# Designing a minibinder for ribosomal protein uS7

The target is small ribosomal subunit protein uS7.

Target sequence: MRRRRAKIRQIAPDPVYGDVLVAKFINKIMWDGKKTVAQKIVYRAFDYIKQKLGKDPLEVFKQAVENVKPVLEVRPRRVGGATYQVPIEVQEPRRTSLALKWIIEAARAKKGKPMYLKLGEELIAAYQGTGAAIKKRDDVHKMAEANRAFAHLRW

Starting binder sequence: SEEIRRLVERIIALLEAFGDPYSEEYIRRLRRWLEAGGTAQQLHKIFNSIIKKFDLTKSQFKELVAAFKPAMEAVIEEEERHH

The predicted pose of the binder on its target:
């Protein structure tokens, strides 16, 4: 049975910090419906952040996500059997979704550590304006910015 | 055309000056593109590949864009004359 798409609604905040963005992050990390495991990973990562920086981990998390959020990206466009890249402004909620995705992918790419530590390290790096998620944003922006110079050309 | 060749030779000189590990490969790609009388889309793909592969400074990025823009315009204009 095809489910009708629901109207946009806020998901419930997470039970520890009472924050909707944290709840979205937990949901994106979750595998096989194992929400409790995803929660433990995120909360242990936040504990690591607090231990490492001596700062409120919720504030570090929110700033890290803000730092990773893209403003531009390219979209492929097909014209006469040829494909070219078109710069487009990214709007919410996609900005938030991409930032969370890139942080998780960057953390998962790390090796030799439990996931909470990979995630904590990536969040600290993103908070400081470094790390693989920031690099991904920068690469996406560089490609979009480069192609903006050609936006007026007729191909 | 002579103008397109001149403009692409400027790009080649710029890639030589950058001294990136990928410079030699992309100079060869640009020369092959010139010899084949390549398309604007092909030149654009070379540009995007350079942006992706090279470790460009902010200044080098600006220089590269400035060199590619007139080359792209010239190729597109030539393609319009043949249609």
């Amino acid at each position: 049975m095809r489910r009708r798409r629901a109207k946009i609604r806020q998901i419930a905040p997470d039970p520890v910090y009472g924050d909707v963005l944290v709840a979205k992050f937990i949901n994106k990390i979750m595998w096989d419906g194992k929400k409790t495991v995803a929660q433990k990973i995120v909360y242990r990562a936040f504990d690591y952040i607090k231990q490492k920086l001596g700062k409120d981990p919720l504030e570090v998390f929110k700033q890290a996500v803000e730092n990773v959020k893209p403003v531009l990206e390219v979209r492929p466009r097909r014209v006469g059997g040829a494909t070219y890249q078109v710069p487009i402004e990214v709007q919410e909620p996609r900005r938030t979704s991409l930032a969370l995705k890139w942080i998780i992918e960057a953390a998962r790419a790390k090796k030799g550590k439990p996931m909470y530590l990979k995630l904590g390290e990536e969040l600290i790096a993103a908070y400081q304006g470094t790390g693989a998620a920031i690099k991904k944003r920068d690469d996406v922006h560089k490609m979009a910015e480069a192609n903006r110079a050609f936006a007026h050309l007729r191909w | 055309s002579e103008e397109i060749r001149r403009l692409v030779e400027r790009i080649i000189a710029l890639l030589e000056a950058f001294g990136d590990p990928y410079s030699e490969e992309y100079i060869r790609r640009l020369r092959r593109w010139l010899e084949a009388g390549g398309t604007a889309q092909q030149l654009h793909k070379i540009f995007n590949s350079i942006i992706k592969k090279f470790d460009l400074t902010k200044s080098q990025f600006k220089e590269l864009v400035a060199a590619f823009k007139p080359a792209m315009e010239a190729v597109i204009e030539e393609e319009e004359r043949h249609h």

All structures and binding effects described here are inferred by computation, not measured.

## Helix 3 and the far end of helix 4

Problem 1. What does p.Lys52Ile, in helix 3 of the binder, do to the starting design?

Solution. Predicted binding is reduced. Binder Lys52 only grazes target Met143, yet the mutant cannot be placed reliably on the target, which so slight a contact does not explain. The starting design remains the template, the best design so far and the basis for the next step.

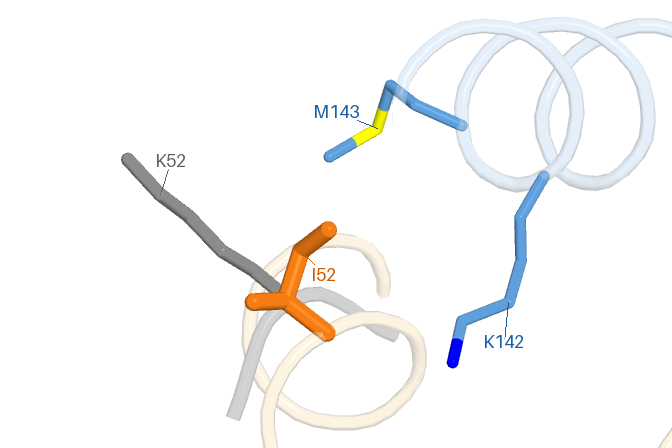
The p.Lys52Ile mutation, with the old side chain in gray, the new one in orange, and target Lys142 and Met143 in blue. Each close-up shows one of several predicted models, with close polar atoms joined by dashes; the description keeps to bonds found in a majority of the models.

Problem 2. How does p.His44Glu, also in helix 3, fare?

Solution. It greatly reduces predicted binding. Binder His44 hydrogen-bonds to target Asn147 and rests against target Phe150 and Trp155; with glutamate, no dependable complex emerges. A negative side chain that cannot donate a hydrogen bond may suit this partly aromatic site poorly.

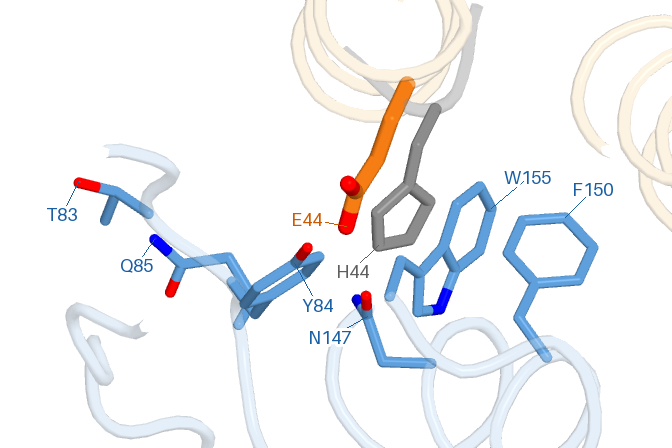
The p.His44Glu mutation near target Asn147, Phe150 and Trp155.

Problem 3. What follows from p.Ile76Leu in helix 4?

Solution. Predicted binding is improved, and Leu76 enters the template. Both side chains lie against target Leu153 and Trp155. Leucine branches farther from the backbone and generally favors helices more, so fit or helix stability may account for the gain.

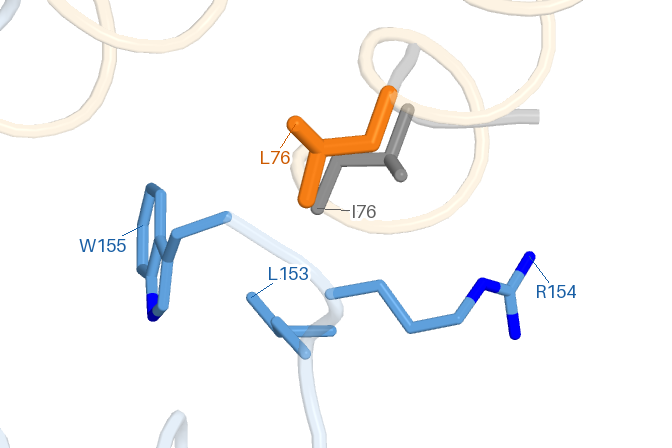
The p.Ile76Leu mutation beside target Leu153, Arg154 and Trp155.

## Around the target's strand

Problem 4. What is the effect of p.Gln41Ile + p.His44Ile + p.Val65Ile, spanning helices 3 and 4?

Solution. Predicted binding is sharply reduced. In the template, Gln41 touches target Ala82 and Tyr84 and hydrogen-bonds to the backbone of target Thr83. Binder His44 bonds to target Asn147, while Val65 just reaches target Ala149. The mutant has no reliable placement. Losing two hydrogen-bonding side chains is a plausible cause, but this step isolates no mutation.

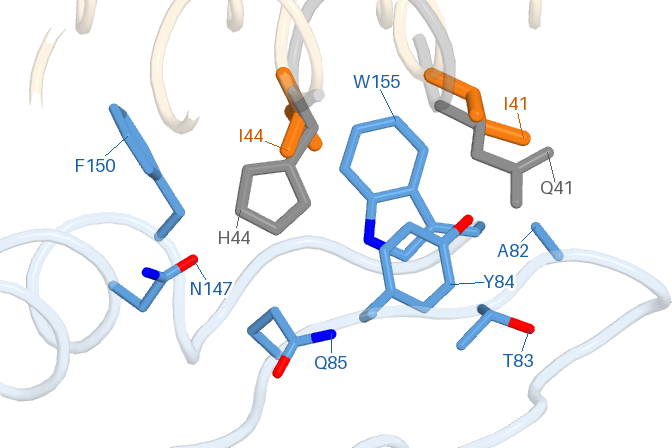
The p.Gln41Ile + p.His44Ile mutations near target Ala82, Thr83, Tyr84 and Asn147.

Problem 5. How does the template respond to p.Gln41Phe + p.Glu73Lys?

Solution. The pair strongly reduces predicted binding and leaves the binder's position uncertain. Phenylalanine cannot reproduce the side-chain hydrogen bond to target Thr83, and lysine reverses the charge of a helix 4 residue lying against target Leu153. Either could be responsible.

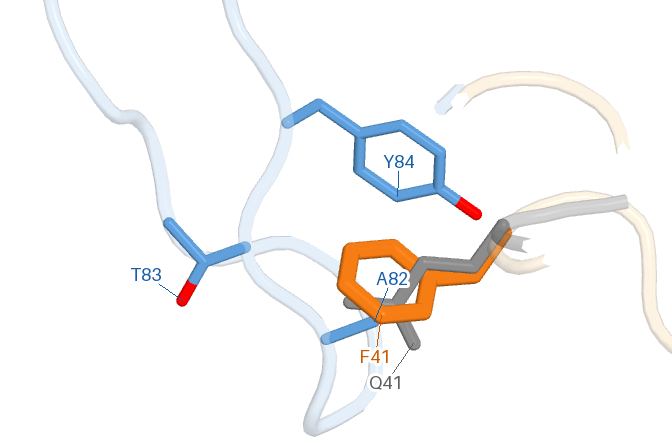
The p.Gln41Phe mutation facing target Ala82, Thr83 and Tyr84.

Problem 6. What does p.His44Gln do?

Solution. Predicted binding is essentially unchanged, so the template keeps His44. Glutamine retains the hydrogen bond to target Asn147 and the contact with target Tyr84. It leaves target Phe150 and Trp155 but bonds to the backbone of target Gln85, while binder Gln41 gains packing against target Thr83. These gains and losses may cancel.

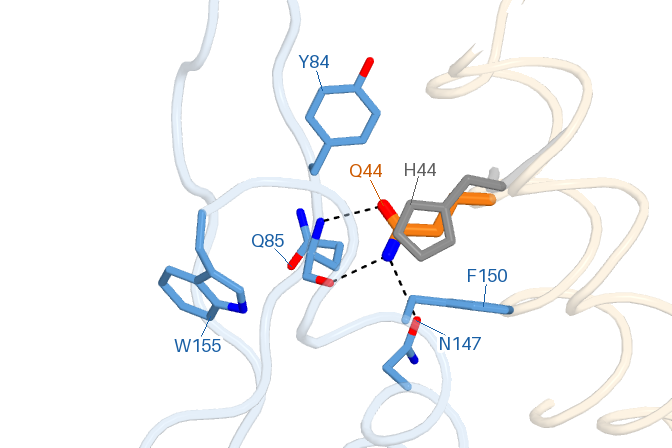
The p.His44Gln mutation among target Tyr84, Gln85, Asn147, Phe150 and Trp155.

## Along the target's helix

Problem 7. What comes of p.Ala40Gly + p.Val65Ile, in helices 3 and 4?

Solution. Together they improve predicted binding, and both join the template. Binder position 40 has no steady target contact before or after. The larger Ile65 brushes target Ala146 as well as Ala149, while binder His44 loses contact with target Phe150. Isoleucine may fill space beside the small alanines, though such faint contacts explain little.

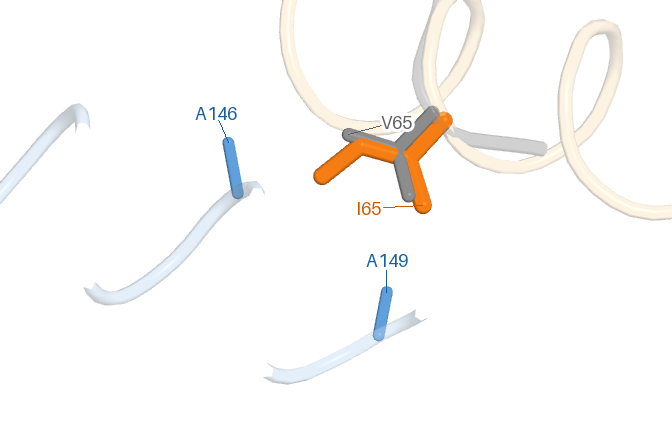
The p.Val65Ile mutation opposite target Ala146 and Ala149.

Problem 8. How does p.Asn48Gly + p.Phe61Trp, in the same two helices, turn out?

Solution. Predicted binding is greatly reduced, with no trustworthy model of the complex. Binder Asn48 lies against target Met143 and hydrogen-bonds to target Asn147; Phe61 covers target Lys142, Glu145 and Ala146. Glycine removes that bonding side chain and may loosen the helix, while tryptophan may be too bulky. Their effects cannot be separated.

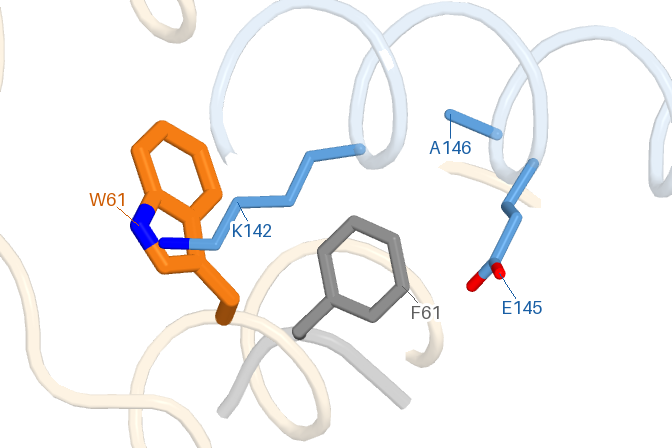
The p.Phe61Trp mutation beside target Lys142, Glu145 and Ala146.

Problem 9. What happens with p.Phe47Met + p.Asn48Met + p.Phe61His?

Solution. This combination reduces predicted binding. In helix 3, Phe47 touches target Ala146 and Phe150, whereas Met47 keeps only the latter. Binder Met48 contacts target Met143, Ala146 and Asn147 without the former hydrogen bond, and His61 retains only target Lys142.

Elsewhere, binder His44 loses its bond to target Asn147, and Gln41 its packing against target Ala82 and Tyr84. New contacts apparently fail to compensate: binder Asp55 forms a salt bridge with target Lys135, the backbone of binder Leu56 bonds to target Lys142, and His44 regains target Phe150.

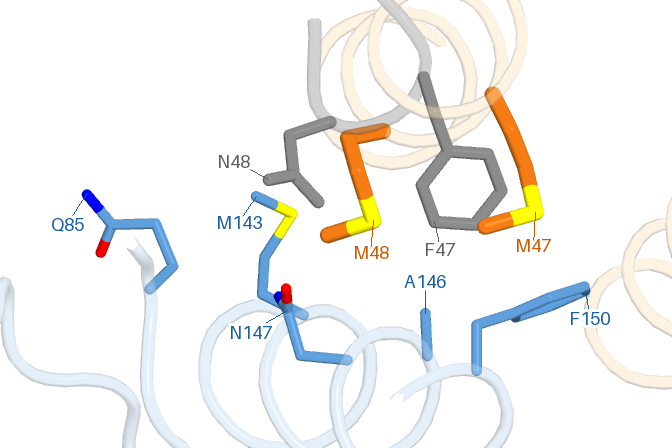
The p.Phe47Met + p.Asn48Met mutations near target Met143, Ala146, Asn147 and Phe150.

Problem 10. What is the result of p.His44Leu?

Solution. Predicted binding is much reduced, and no convincing arrangement is found. Binder His44 here touches target Tyr84 and Trp155 and bonds to target Asn147. Leucine offers only a nonpolar surface. Since glutamine is tolerated and glutamate is not, the position probably needs a hydrogen-bond donor.

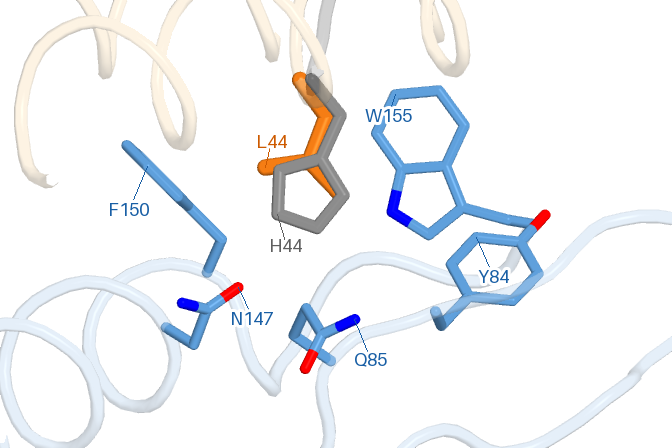
The p.His44Leu mutation near target Tyr84, Asn147 and Trp155.

Problem 11. How does p.Phe68Ile in helix 4 affect the design?

Solution. It reduces predicted binding severely. Binder Phe68 makes only glancing contact with target Phe150, yet the mutant cannot be positioned with confidence. The ring may support the binder's own helix packing, something the target contacts cannot establish.

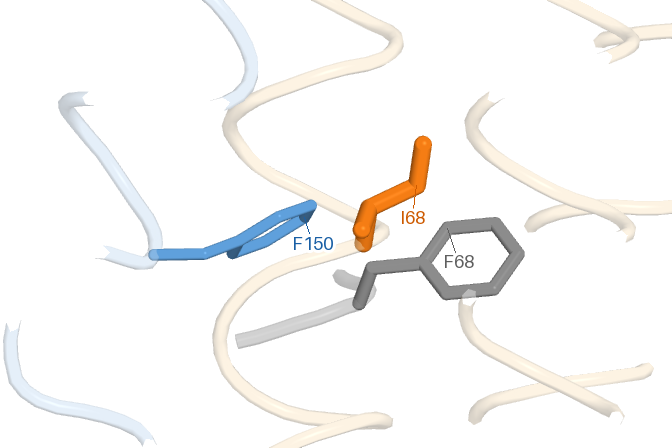
The p.Phe68Ile mutation next to target Phe150.

## The strand edge and the binder's body

Problem 12. What does p.Gln41Glu bring?

Solution. Predicted binding is improved, and the template takes Glu41. In the preceding template, Gln41 rests against target Ala82 and Tyr84. Glutamate keeps the first contact, drops the second and hydrogen-bonds to the backbone of target Thr83. Its carboxylate is a good acceptor for an exposed backbone NH, which may explain the gain.

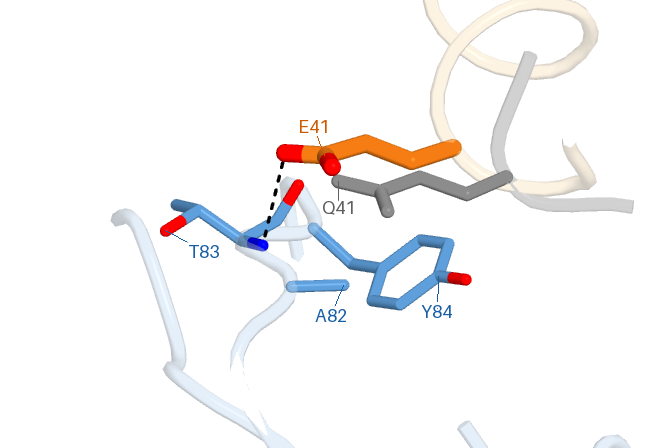
The p.Gln41Glu mutation facing target Ala82, Thr83 and Tyr84.

Problem 13. What about p.Leu15Ile in helix 1?

Solution. Predicted binding stays about the same, and Leu15 is kept. Neither side chain has a lasting target contact, and the fold presumably accommodates both.

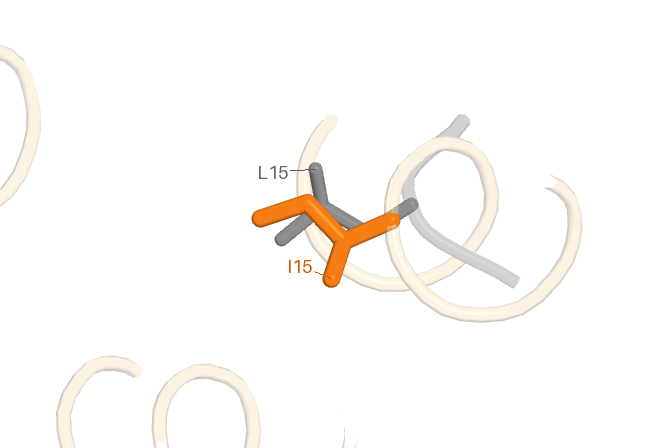
The p.Leu15Ile mutation, with no target residue close enough to draw.

Problem 14. How does p.Glu41Gln + p.Phe47Ile + p.Phe68Trp compare with the template?

Solution. Predicted binding is far reduced, without a reliable binding arrangement. The mutations affect Glu41's bond to target Thr83, Phe47's packing against target Ala146 and Phe150, and Phe68's light contact with that same ring. Earlier templates dock with Gln41, so suspicion falls on the phenylalanine replacements, though neither is tested alone.

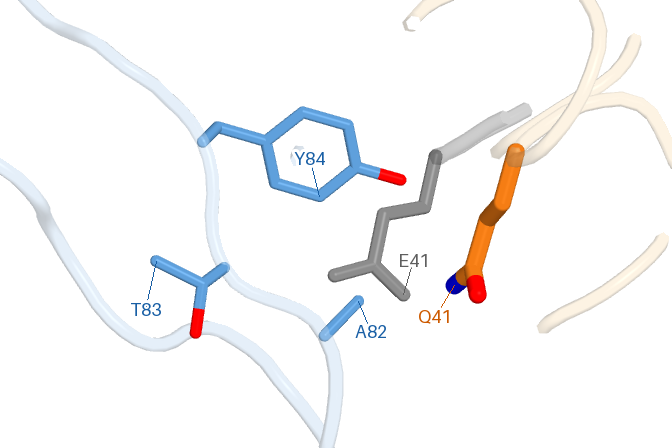
The p.Glu41Gln mutation near target Ala82, Thr83 and Tyr84, with the variant laid onto the template's pose.

Problem 15. What results from p.Glu25Lys + p.Gly40Ala, in helices 2 and 3?

Solution. The pair leaves predicted binding roughly unchanged, and the template stands. Binder position 25 has no steady target contact, and either residue at 40 just skims target Tyr84. This hints that Ile65 mattered more than Gly40 in step 7, although the accompanying mutation prevents a clean comparison.

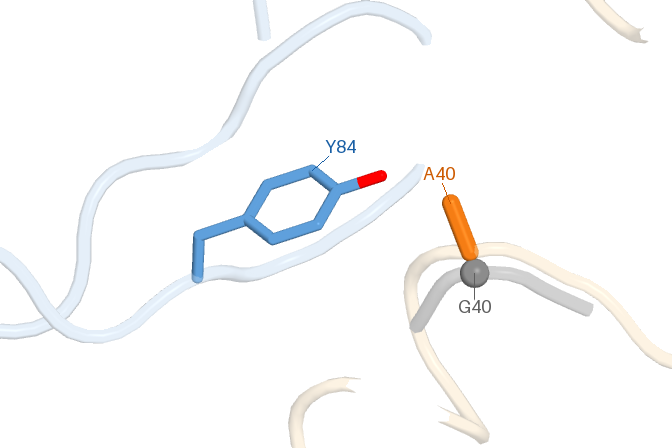
The p.Gly40Ala mutation beside target Tyr84.

## The surface from target Lys142 to Phe150

Problem 16. What does p.Phe61Lys do?

Solution. Predicted binding is heavily reduced. The phenyl ring lies across target Lys142, Glu145 and Ala146, whereas lysine scarcely reaches the first of these. Lost nonpolar packing is the likely cause, perhaps compounded by repulsion between the two lysines.

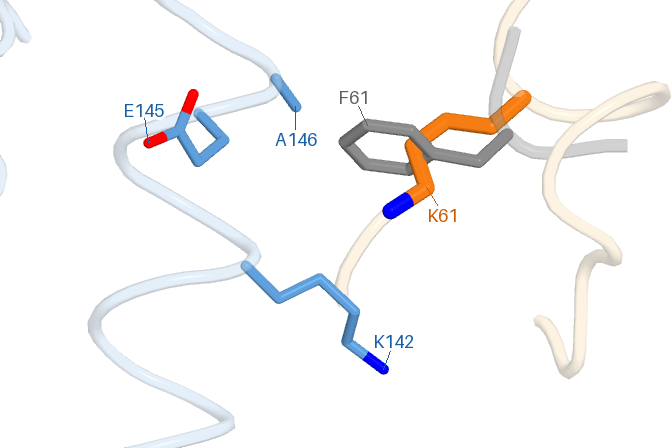
The p.Phe61Lys mutation opposite target Lys142, Glu145 and Ala146.

Problem 17. How does p.Phe68Leu fare?

Solution. It reduces predicted binding. Leucine makes fuller contact with target Phe150 than phenylalanine does, but binder Phe47 loses target Ala146. As in step 11, Phe68 may matter mainly by positioning its neighbors.

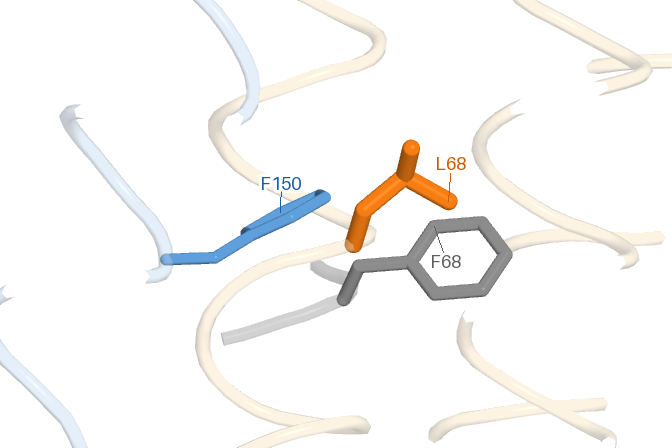
The p.Phe68Leu mutation next to target Phe150.

Problem 18. What follows from p.His44Gln + p.Phe47His + p.Glu79Ala?

Solution. Predicted binding is improved, and all three enter the template. Binder Gln44 keeps the bond to target Asn147, adds one to the backbone of target Gln85 and trades target Trp155 for Phe150. Binder His47 retains target Ala146 but not Phe150. Position 79, in helix 4, has no steady target contact either way.

The binder also shifts. Its Lys52, Ile65 and Met72 gain packing against target Met143, Glu145 and Ala149, respectively, while Ile51 leaves target Lys142 and Ala146 and Phe61 leaves target Glu145. Since p.His44Gln alone is neutral on an earlier template, it cannot simply be credited with this gain.

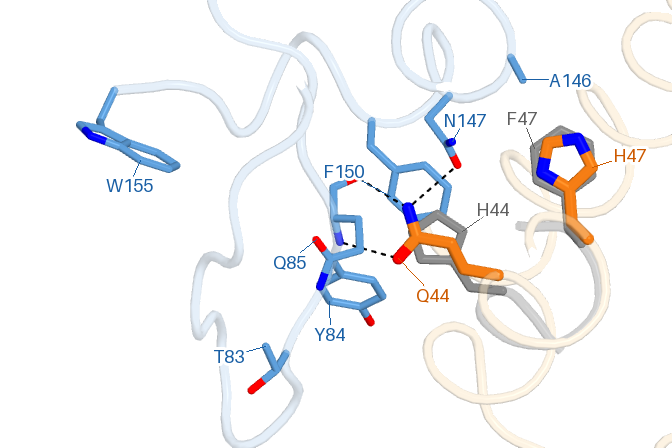
The p.His44Gln + p.Phe47His mutations among target Tyr84, Gln85, Ala146, Asn147 and Phe150.

Problem 19. What is the effect of p.Asn48Asp?

Solution. Predicted binding is greatly reduced, and the binder's placement becomes uncertain. Binder Asn48 touches target Met143 and bonds to target Asn147. Aspartate has nearly the same shape, so the missing amide donor or the added negative charge is probably responsible.

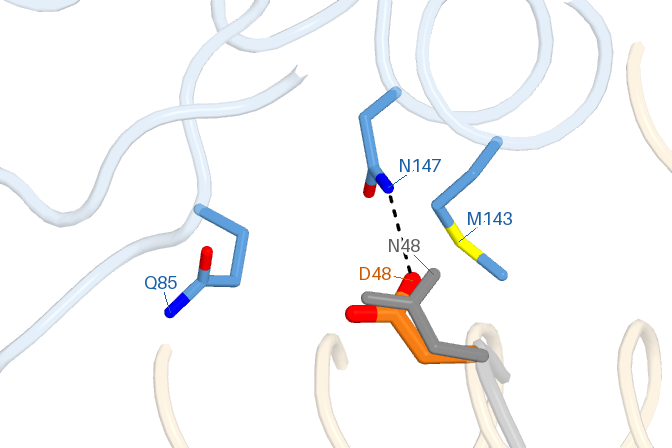
The p.Asn48Asp mutation near target Gln85, Met143 and Asn147.

## The whole interface

The best design is the template from step 18, carrying p.Ala40Gly + p.Gln41Glu + p.His44Gln + p.Phe47His + p.Val65Ile + p.Ile76Leu + p.Glu79Ala. Its predicted binding is greatly improved over the start, and its interface is modelled with confidence.

Final binder sequence: SEEIRRLVERIIALLEAFGDPYSEEYIRRLRRWLEAGGTGEQLQKIHNSIIKKFDLTKSQFKELIAAFKPAMEAVLEEAERHH

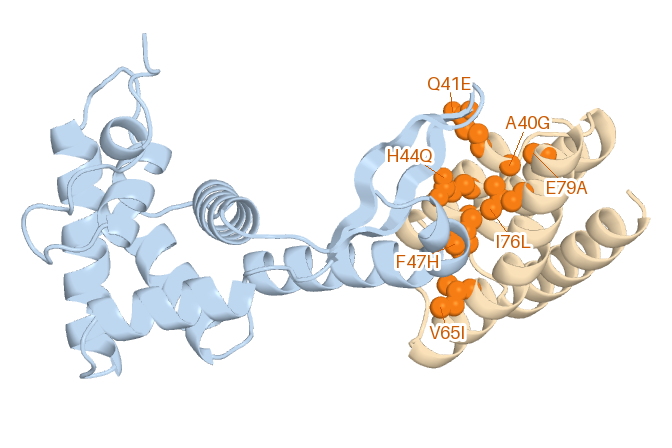
The final complex, with the target in pale blue, the binder in pale orange and side chains that differ from the start as orange spheres.

The predictions favor three polar anchors on binder helix 3: Glu41 for the backbone of target Thr83, a donor such as Gln44 or His44 for target Asn147, and the neutral amide of Asn48 for that same asparagine. Beside them, binder Ile51 and Lys52 rest against target Met143, and a ring at 47, histidine in the best design, meets target Ala146.

On helix 4 they favor nonpolar side chains: Phe61 against target Lys142 and Ala146, Ile65 against target Glu145 and Ala146, Met72 against target Ala149 and Phe150, and Leu76 against target Tyr84 and Phe150. Binder Phe68 is worth keeping despite its scant target contact.

They disfavor acidic residues at binder positions 44 and 48, leucine at 44, isoleucine at 52, lysine at 61, and isoleucine or leucine at 68.